Designing a minibinder against the prolyl 3-hydroxylase OGFOD1

The target was prolyl 3-hydroxylase OGFOD1 from Caerostris extrusa, possibly a single domain of it.

Target sequence: MDEMPTIVKECQALFCSEPFLLILSNITGLRLHPACSEERIEMAEVNTSIRKWSPGSYTLLHDQSFFEFPTLNVGLCFNCSGWDIEHGGFTSYVAKDEYEELLRVDPKQNTLALVYITEETSNFVKYLNCRATECPNPGFQDIFLVYCEKE

Starting binder sequence: MEEELPLLLDFLFLVIVALLRSRKRGRRKIVVVQIKFPSLEEIPKWFPNLDSDKLYEWLEEQAANPPDDEDDPFVRRFIRDIIEAFRRARRRR

Predicted structure:
Amino acid sequence: MDEMPTIVKECQALFCSEPFLLILSNITGLRLHPACSEERIEMAEVNTSIRKWSPGSYTLLHDQSFFEFPTLNVGLCFNCSGWDIEHGGFTSYVAKDEYEELLRVDPKQNTLALVYITEETSNFVKYLNCRATECPNPGFQDIFLVYCEKE
Amino acid sequence: MEEELPLLLDFLFLVIVALLRSRKRGRRKIVVVQIKFPSLEEIPKWFPNLDSDKLYEWLEEQAANPPDDEDDPFVRRFIRDIIEAFRRARRRR
Repeated sequence: MDEMPTIVKECQALFCSEPFLLILSNITGLRLHPACSEERIEMAEVNTSIRKWSPGSYTLLHDQSFFEFPTLNVGLCFNCSGWDIEHGGFTSYVAKDEYEELLRVDPKQNTLALVYITEETSNFVKYLNCRATECPNPGFQDIFLVYCEKE
Repeated sequence: MEEELPLLLDFLFLVIVALLRSRKRGRRKIVVVQIKFPSLEEIPKWFPNLDSDKLYEWLEEQAANPPDDEDDPFVRRFIRDIIEAFRRARRRR
């Protein structure tokens, strides 16, 4: 049986829907929907997952090399009330030619973050340290989506 | 008359303006927009099964009455491009 609440799945399905892709395509300029480019493209590929971050979780620095750039990374964090940046868990976006942080996205309750990424950046999720166990819910979850335009 | 439709329009307007302003500043490497919702249950209510006709009509209205705080030819052109894209999609029906 699926343990994920129905509302989370409904939101995920919404973010993958044709109307939502049309909206995103128009506001970002990415060719995610046939209506927003020449008639020869298909609907965008949407790579999506529901992620769970617990104490000790992290990712290494990576550049999303599997995806065609530019991409739109979209995250909706939930079950992260009371999360403090001192616990880690934020996503840091770094310029590839330098280890200069360009942007930090914190996990915030019920907050949709849209991040437009080019091939000049890498990113990582800072590990969640042991102090995260001090929260009522140690860790957090998110709906994560990557939108890539078709060429 | 549904309350969800007015909220959807407010959401689209805010996102469009924020993204257009970010692109105008020439920050090519990364752009971020964050939108906080009161609850997860509110998210589907902001995005009902919107009839494409209604979304199209809304976009035409925005093209005729561009955002008050942005009288930029770039914004107007971007809105026109959006409308043109929707017109192509409607041809397919």

Every structure and binding outcome described here was predicted by computation, and none was measured.

The first variant made the binder replacement Leu19→Phe, and predicted affinity was higher. The starting design could not be placed reliably on the target, whereas this one could, with Phe19 in the binder's first helix resting against target Thr28 and Tyr116. The larger, flat ring probably filled space that leucine could not. This variant became the incumbent, the best design so far and the base for further replacements.

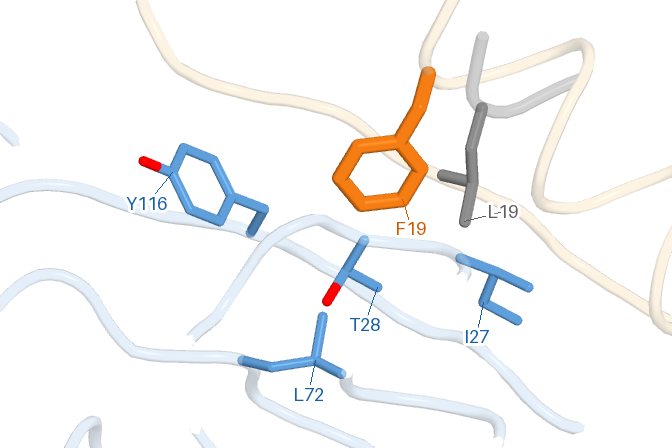
Leu19→Phe near target Ile27, Thr28, Leu72 and Tyr116, with the old side chain gray, the new one orange and target residues blue. Only one of the repeated predictions is pictured each time, with dashes for its possible hydrogen bonds; a bond that most other predictions lack is treated as absent in the text.

Val32→Leu, Lys36→Glu and Phe86→Val together left predicted affinity about the same. On the binder's strand, Leu32 kept target Leu103 and exchanged Val115 for Val105, one hydrophobic neighbor for another. Position 36 only grazed the target with either charge, and Val86 still met target Leu22. Binder Lys29 gained a salt bridge to target Glu120, but the incumbent stayed.

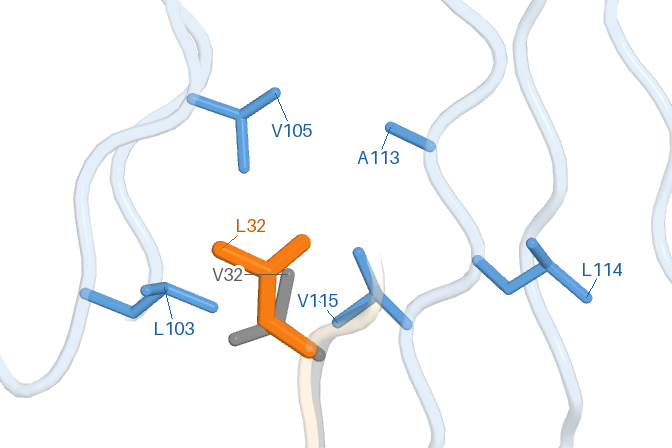
Val32→Leu beside target Leu103, Val105 and Val115.

Leu12→Met, Gln34→Phe and Leu55→Glu also made no clear difference to predicted affinity. Met12 settled against target Ile27, and Phe34 reached beyond target Ala113 to Val105 and Thr111. However, Glu55 gave up leucine's contact with target Ile23, and binder Pro38 lost a backbone hydrogen bond to target Asn110. Gains and losses may have canceled, and nothing was carried forward.

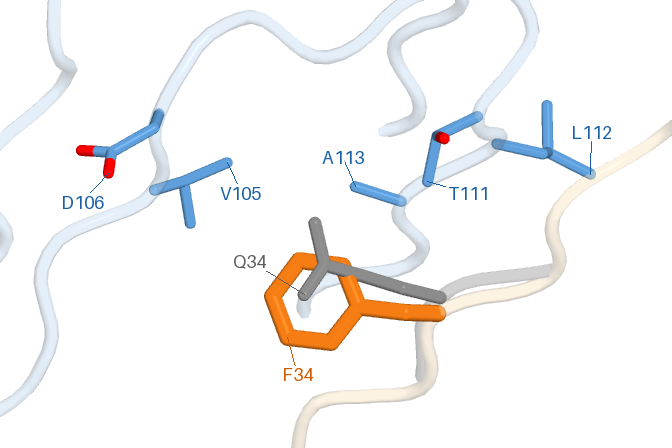
Gln34→Phe beside target Val105, Thr111 and Ala113.

With Val15→Leu and Leu40→Met, predicted affinity was far lower, and the binder had no dependable placement. Val15 had touched target Ile27, while Leu40, in the second helix, had nestled among target Ile7, Leu76, Phe78 and Asn110. Both replacements preserved hydrophobicity, so shape may have mattered at one or both sites.

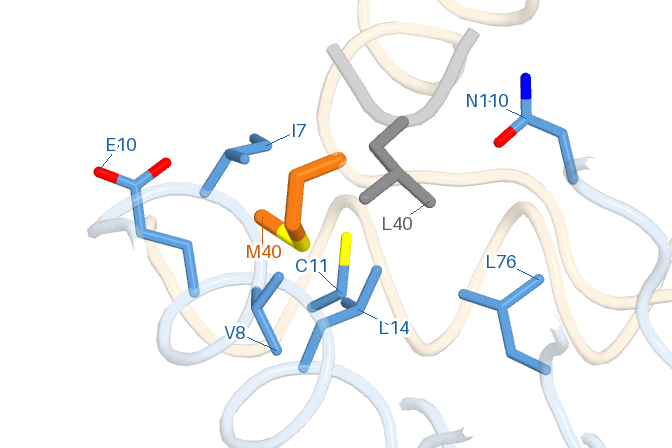
Leu40→Met, laid onto the earlier design's pose, near target Ile7, Leu76 and Asn110.

The pair Phe11→Leu and Leu50→Ile was expected to reduce affinity, and the binding arrangement became uncertain. Phe11 had lain against target Phe20 and Leu114, and the loop residue Leu50 against target Leu14. Losing the ring or moving a branch closer to the backbone could each have loosened the fit.

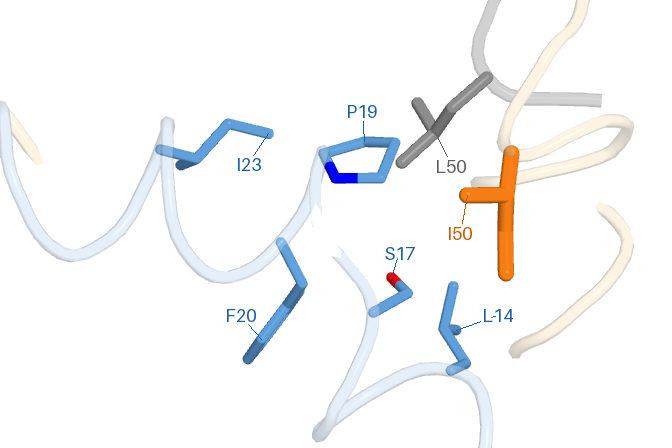
Leu50→Ile near target Leu14, Pro19 and Phe20.

Predicted affinity was lower for Ile16→Pro, Val33→Tyr and Phe78→Trp, again without a well-defined complex. Binder Ile16 and Phe78 had both contacted target Ile27, and Val33 had paired its backbone with target Leu114. Proline disrupts helices and the other two replacements added bulk, so any of them might have been responsible.

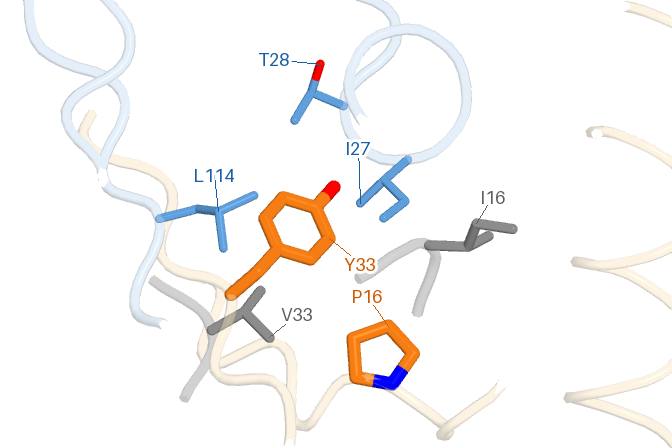
Val33→Tyr and Ile16→Pro near target Ile27, Thr28 and Leu114.

Glu41→Trp alone left predicted affinity essentially unchanged, and the incumbent was retained. Both side chains touched only target Ile7 from the binder's second helix. A large aromatic ring apparently offered little where it found no additional partner.

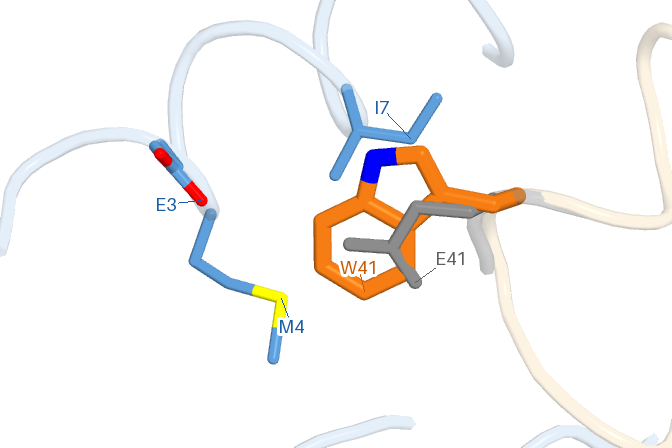
Glu41→Trp beside target Glu3, Met4 and Ile7.

Leu40→Lys, also made alone, was expected to reduce affinity sharply. The modelled binder lost its settled position. Leucine had occupied a largely nonpolar patch formed by target Ile7, Leu76 and Phe78, where burying a charged amine would probably be costly. Here the loss could be assigned to position 40 itself.

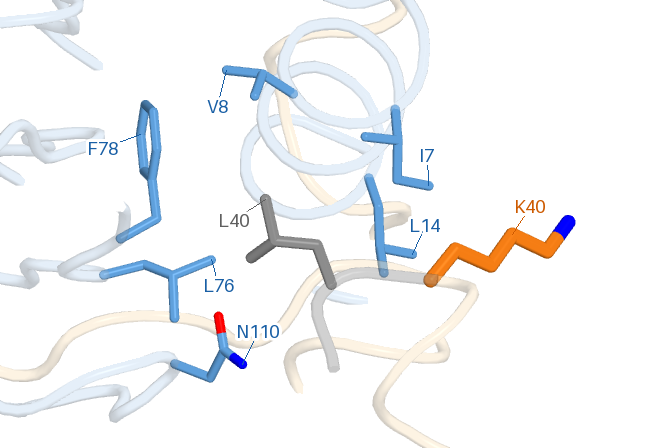
Leu40→Lys, laid onto the earlier design's pose, near target Ile7, Leu76, Phe78 and Asn110.

Ile30→Gln, Leu40→Gln and Ala89→Gln gave a much lower predicted affinity and no trustworthy placement. Ile30, on the binder's strand, had sat among target Tyr93, Leu103, Val115 and Ile117, while Ala89 had only brushed the target. Polar amides at the hydrophobic sites 30 and 40 were the likelier cause.

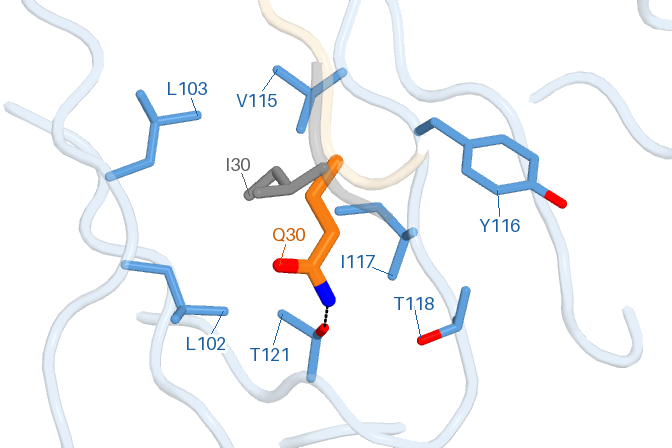
Ile30→Gln near target Leu103, Val115 and Ile117.

Predicted affinity also fell steeply with Val33→Ile, Gln34→Leu and Leu40→Asn, leaving the complex unresolved. Val33 and Gln34 had contacted target Leu114 and Ala113, respectively, and their replacements were both reasonable strand residues. Suspicion fell mainly on the short, polar Asn40, although it was not tested separately.

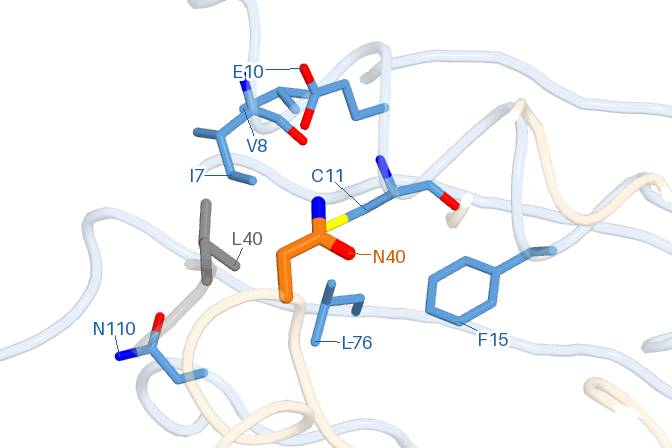
Leu40→Asn, laid onto the earlier design's pose, near target Ile7, Leu76 and Asn110.

The combination of Ile30→Leu, Leu40→His and Leu55→Glu was expected to reduce affinity greatly, and it could not be positioned with confidence. Glu55 had already appeared in a neutral variant. That pointed toward the polar ring at 40 or the altered branching at 30, each within a hydrophobic cluster on the target.

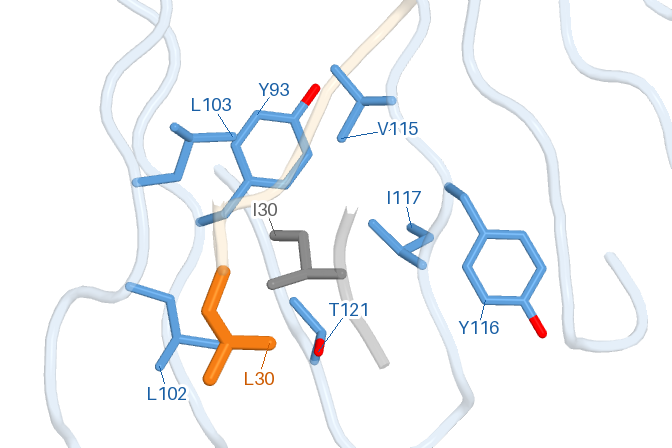
Ile30→Leu, laid onto the earlier design's pose, near target Tyr93, Leu103, Val115 and Ile117.

For Phe11→Ile, Phe37→Trp and Leu40→Phe, predicted affinity was lower and the placement was again unreliable. Binder Phe37 had formed a backbone hydrogen bond with target Asn110, which Leu40 also touched. Enlarging both may have crowded that corner, while Ile11 removed the ring that had met target Phe20 and Leu114.

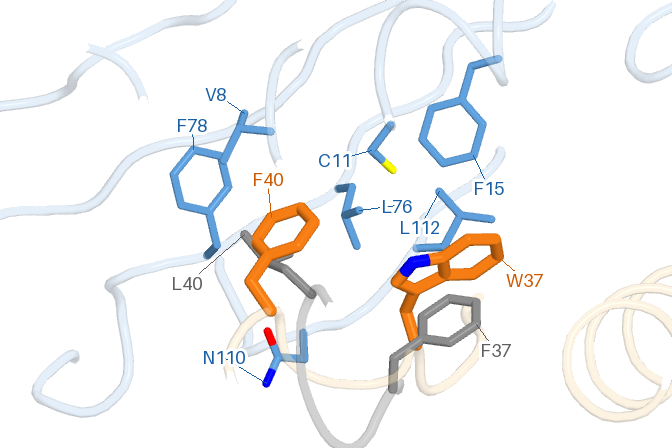
Leu40→Phe and Phe37→Trp near target Phe15, Leu76, Phe78 and Asn110.

Val32→Leu, Leu50→Met and Ala85→Asp were together expected to enhance affinity, and all three entered the new incumbent. Met50 moved from target Leu14 to Glu18, Pro19 and Leu22. In the fourth helix, Asp85 turned a glancing contact into a hydrogen bond with target Asn26, whose amide suits a carboxylate, and also touched Cys36. Leu32 met target Leu103 and Val105, as it had in an earlier neutral variant, so the other two replacements were the more plausible contributors.

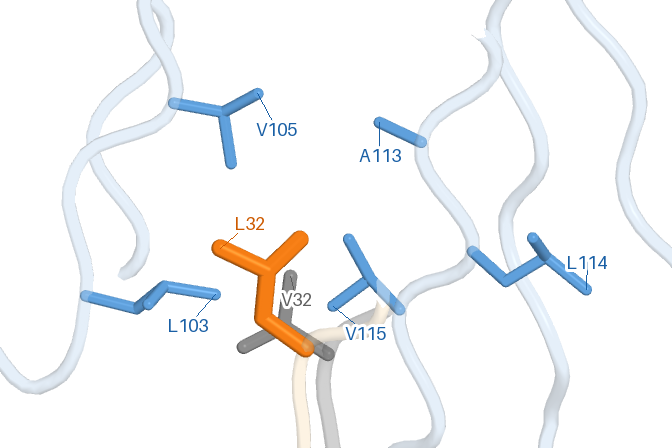
Val32→Leu near target Leu103, Val105, Ala113 and Val115.

Ser52→Leu produced no appreciable change in predicted affinity and was not kept. Serine, in the binder's third helix, had made no lasting contact, and leucine merely skimmed target Glu18, Pro19 and Leu22. Meanwhile binder Met50 left Glu18 and Leu22 for Leu14, which suggested reshuffled contacts with little net gain.

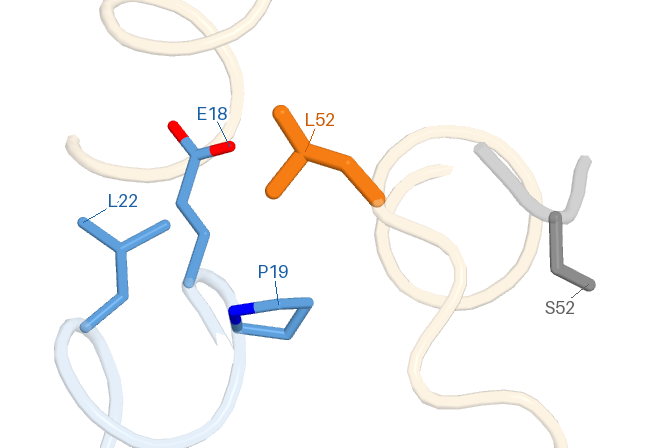
Ser52→Leu, with the old binder laid onto the new pose, near target Glu18, Pro19 and Leu22.

When Phe47→Val accompanied Ser52→Leu, predicted affinity was far higher, and this variant became the incumbent. Phe47 had contacted target Leu14, Phe20 and Ile23, whereas the smaller Val47 lay against Glu10, Ala13 and Leu14. Binder Leu12 and Ile16 now reached target Phe20 and Ile23, respectively, and Leu52 rested firmly on Glu18 and Pro19. Removing the ring seemed to let the helices reseat. Since Leu52 alone had been neutral, Val47 mattered, either by itself or in partnership with it.

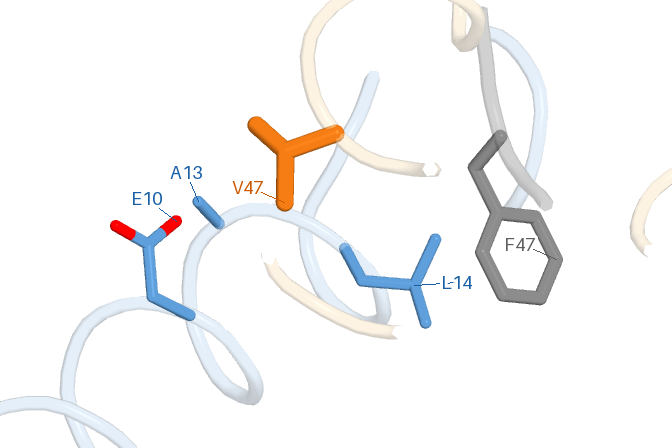
Phe47→Val, with the old binder laid onto the new pose, near target Glu10, Ala13 and Leu14.

Phe37→Tyr was expected to reduce affinity severely. The loop residue kept target Leu76 and Asn110, added Thr111 and a hydrogen bond to the Cys77 backbone, but lost Phe15. Binder Ile43 and Val47 also left target Glu10. Accommodating the hydroxyl may have shifted the second helix, at a cost the new hydrogen bond did not repay.

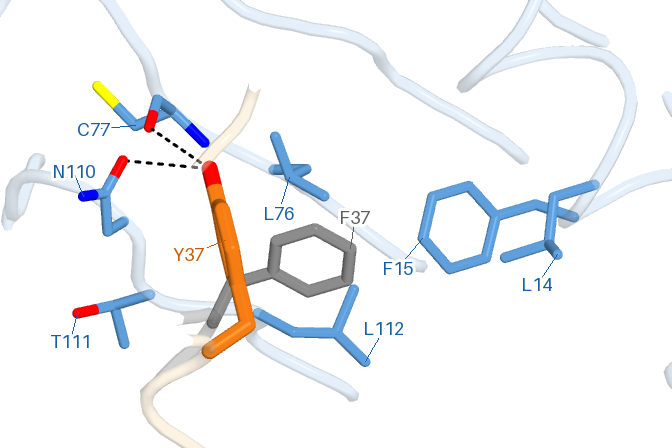
Phe37→Tyr near target Phe15, Leu76, Cys77 and Asn110.

Predicted affinity was lower with Ile30→Leu, Asp51→Thr and Phe86→Val. Leu30 exchanged target Val115 for Thr121, and position 51 remained marginal. Phe86 had spanned target Pro19, Leu22 and Ile23, but valine scarcely reached Leu22. Val86 had been tolerated in an earlier variant, when the ring contacted only Leu22, so shrinking it may have cost more in this arrangement.

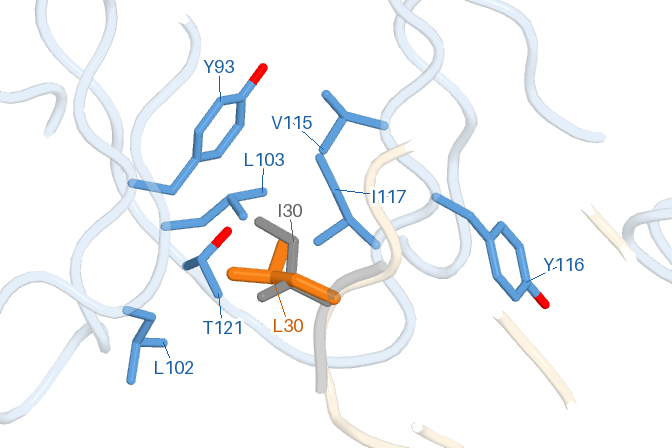
Ile30→Leu near target Tyr93, Val115, Ile117 and Thr121.

Phe11→Val, Leu12→Tyr and Phe86→Tyr lowered predicted affinity by a wide margin. None of the new side chains held a stable contact. Phe11 had touched target Leu112, while Leu12 and Phe86 had covered the hydrophobic helix face around target Ile23. A shortened side chain and added hydroxyls probably suited these surfaces poorly, though their effects could not be separated.

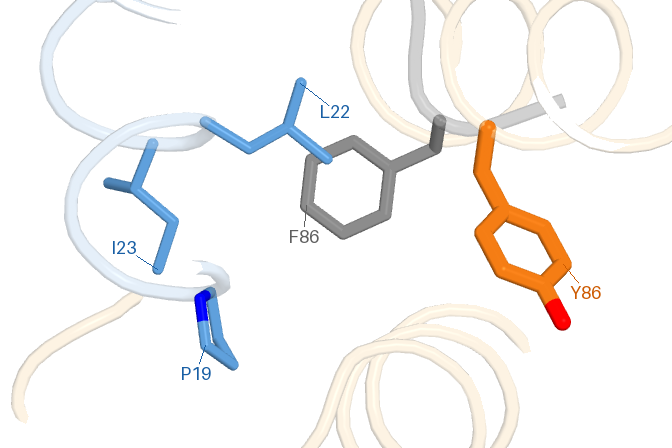
Phe86→Tyr near target Pro19, Leu22 and Ile23.

The best design overall carried Leu19→Phe, Val32→Leu, Phe47→Val, Leu50→Met, Ser52→Leu and Ala85→Asp. Its interface was confidently modelled, and its predicted affinity was far higher than that of the start.

Final binder sequence: MEEELPLLLDFLFLVIVAFLRSRKRGRRKIVLVQIKFPSLEEIPKWVPNMDLDKLYEWLEEQAANPPDDEDDPFVRRFIRDIIEDFRRARRRR

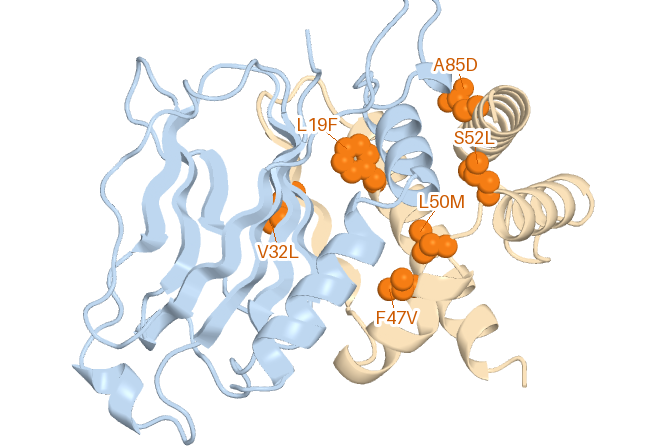
The final complex, with the target pale blue, the binder pale orange and side chains that differ from the start as orange spheres.

The predictions favored a binder that paired a strand with the target's backbone at Leu112, Leu114 and Tyr116 and covered the neighboring hydrophobic surfaces with well-fitted side chains. The best-supported choices were phenylalanine at binder position 19 against target Thr28 and Tyr116, phenylalanine at 37 against Phe15 and Leu76, leucine at 40 against Leu76 and Phe78, and a small valine at 47 against Ala13 and Leu14, accompanied by Leu52. Evidence from combined replacements also favored keeping binder Ile30 in the cluster around target Val115, and Phe11, Leu12 and Phe86 on their nonpolar patches, with Met50 near target Pro19 and Asp85 hydrogen-bonded to target Asn26.

The predictions argued against charge at binder position 40, where every variant lacking leucine fared worse, and against a hydroxyl on the ring at 37. Extra bulk at a peripheral site such as 41 brought no expected benefit, and a new hydrogen bond was no guarantee of higher predicted affinity when hydrophobic contacts were lost with it.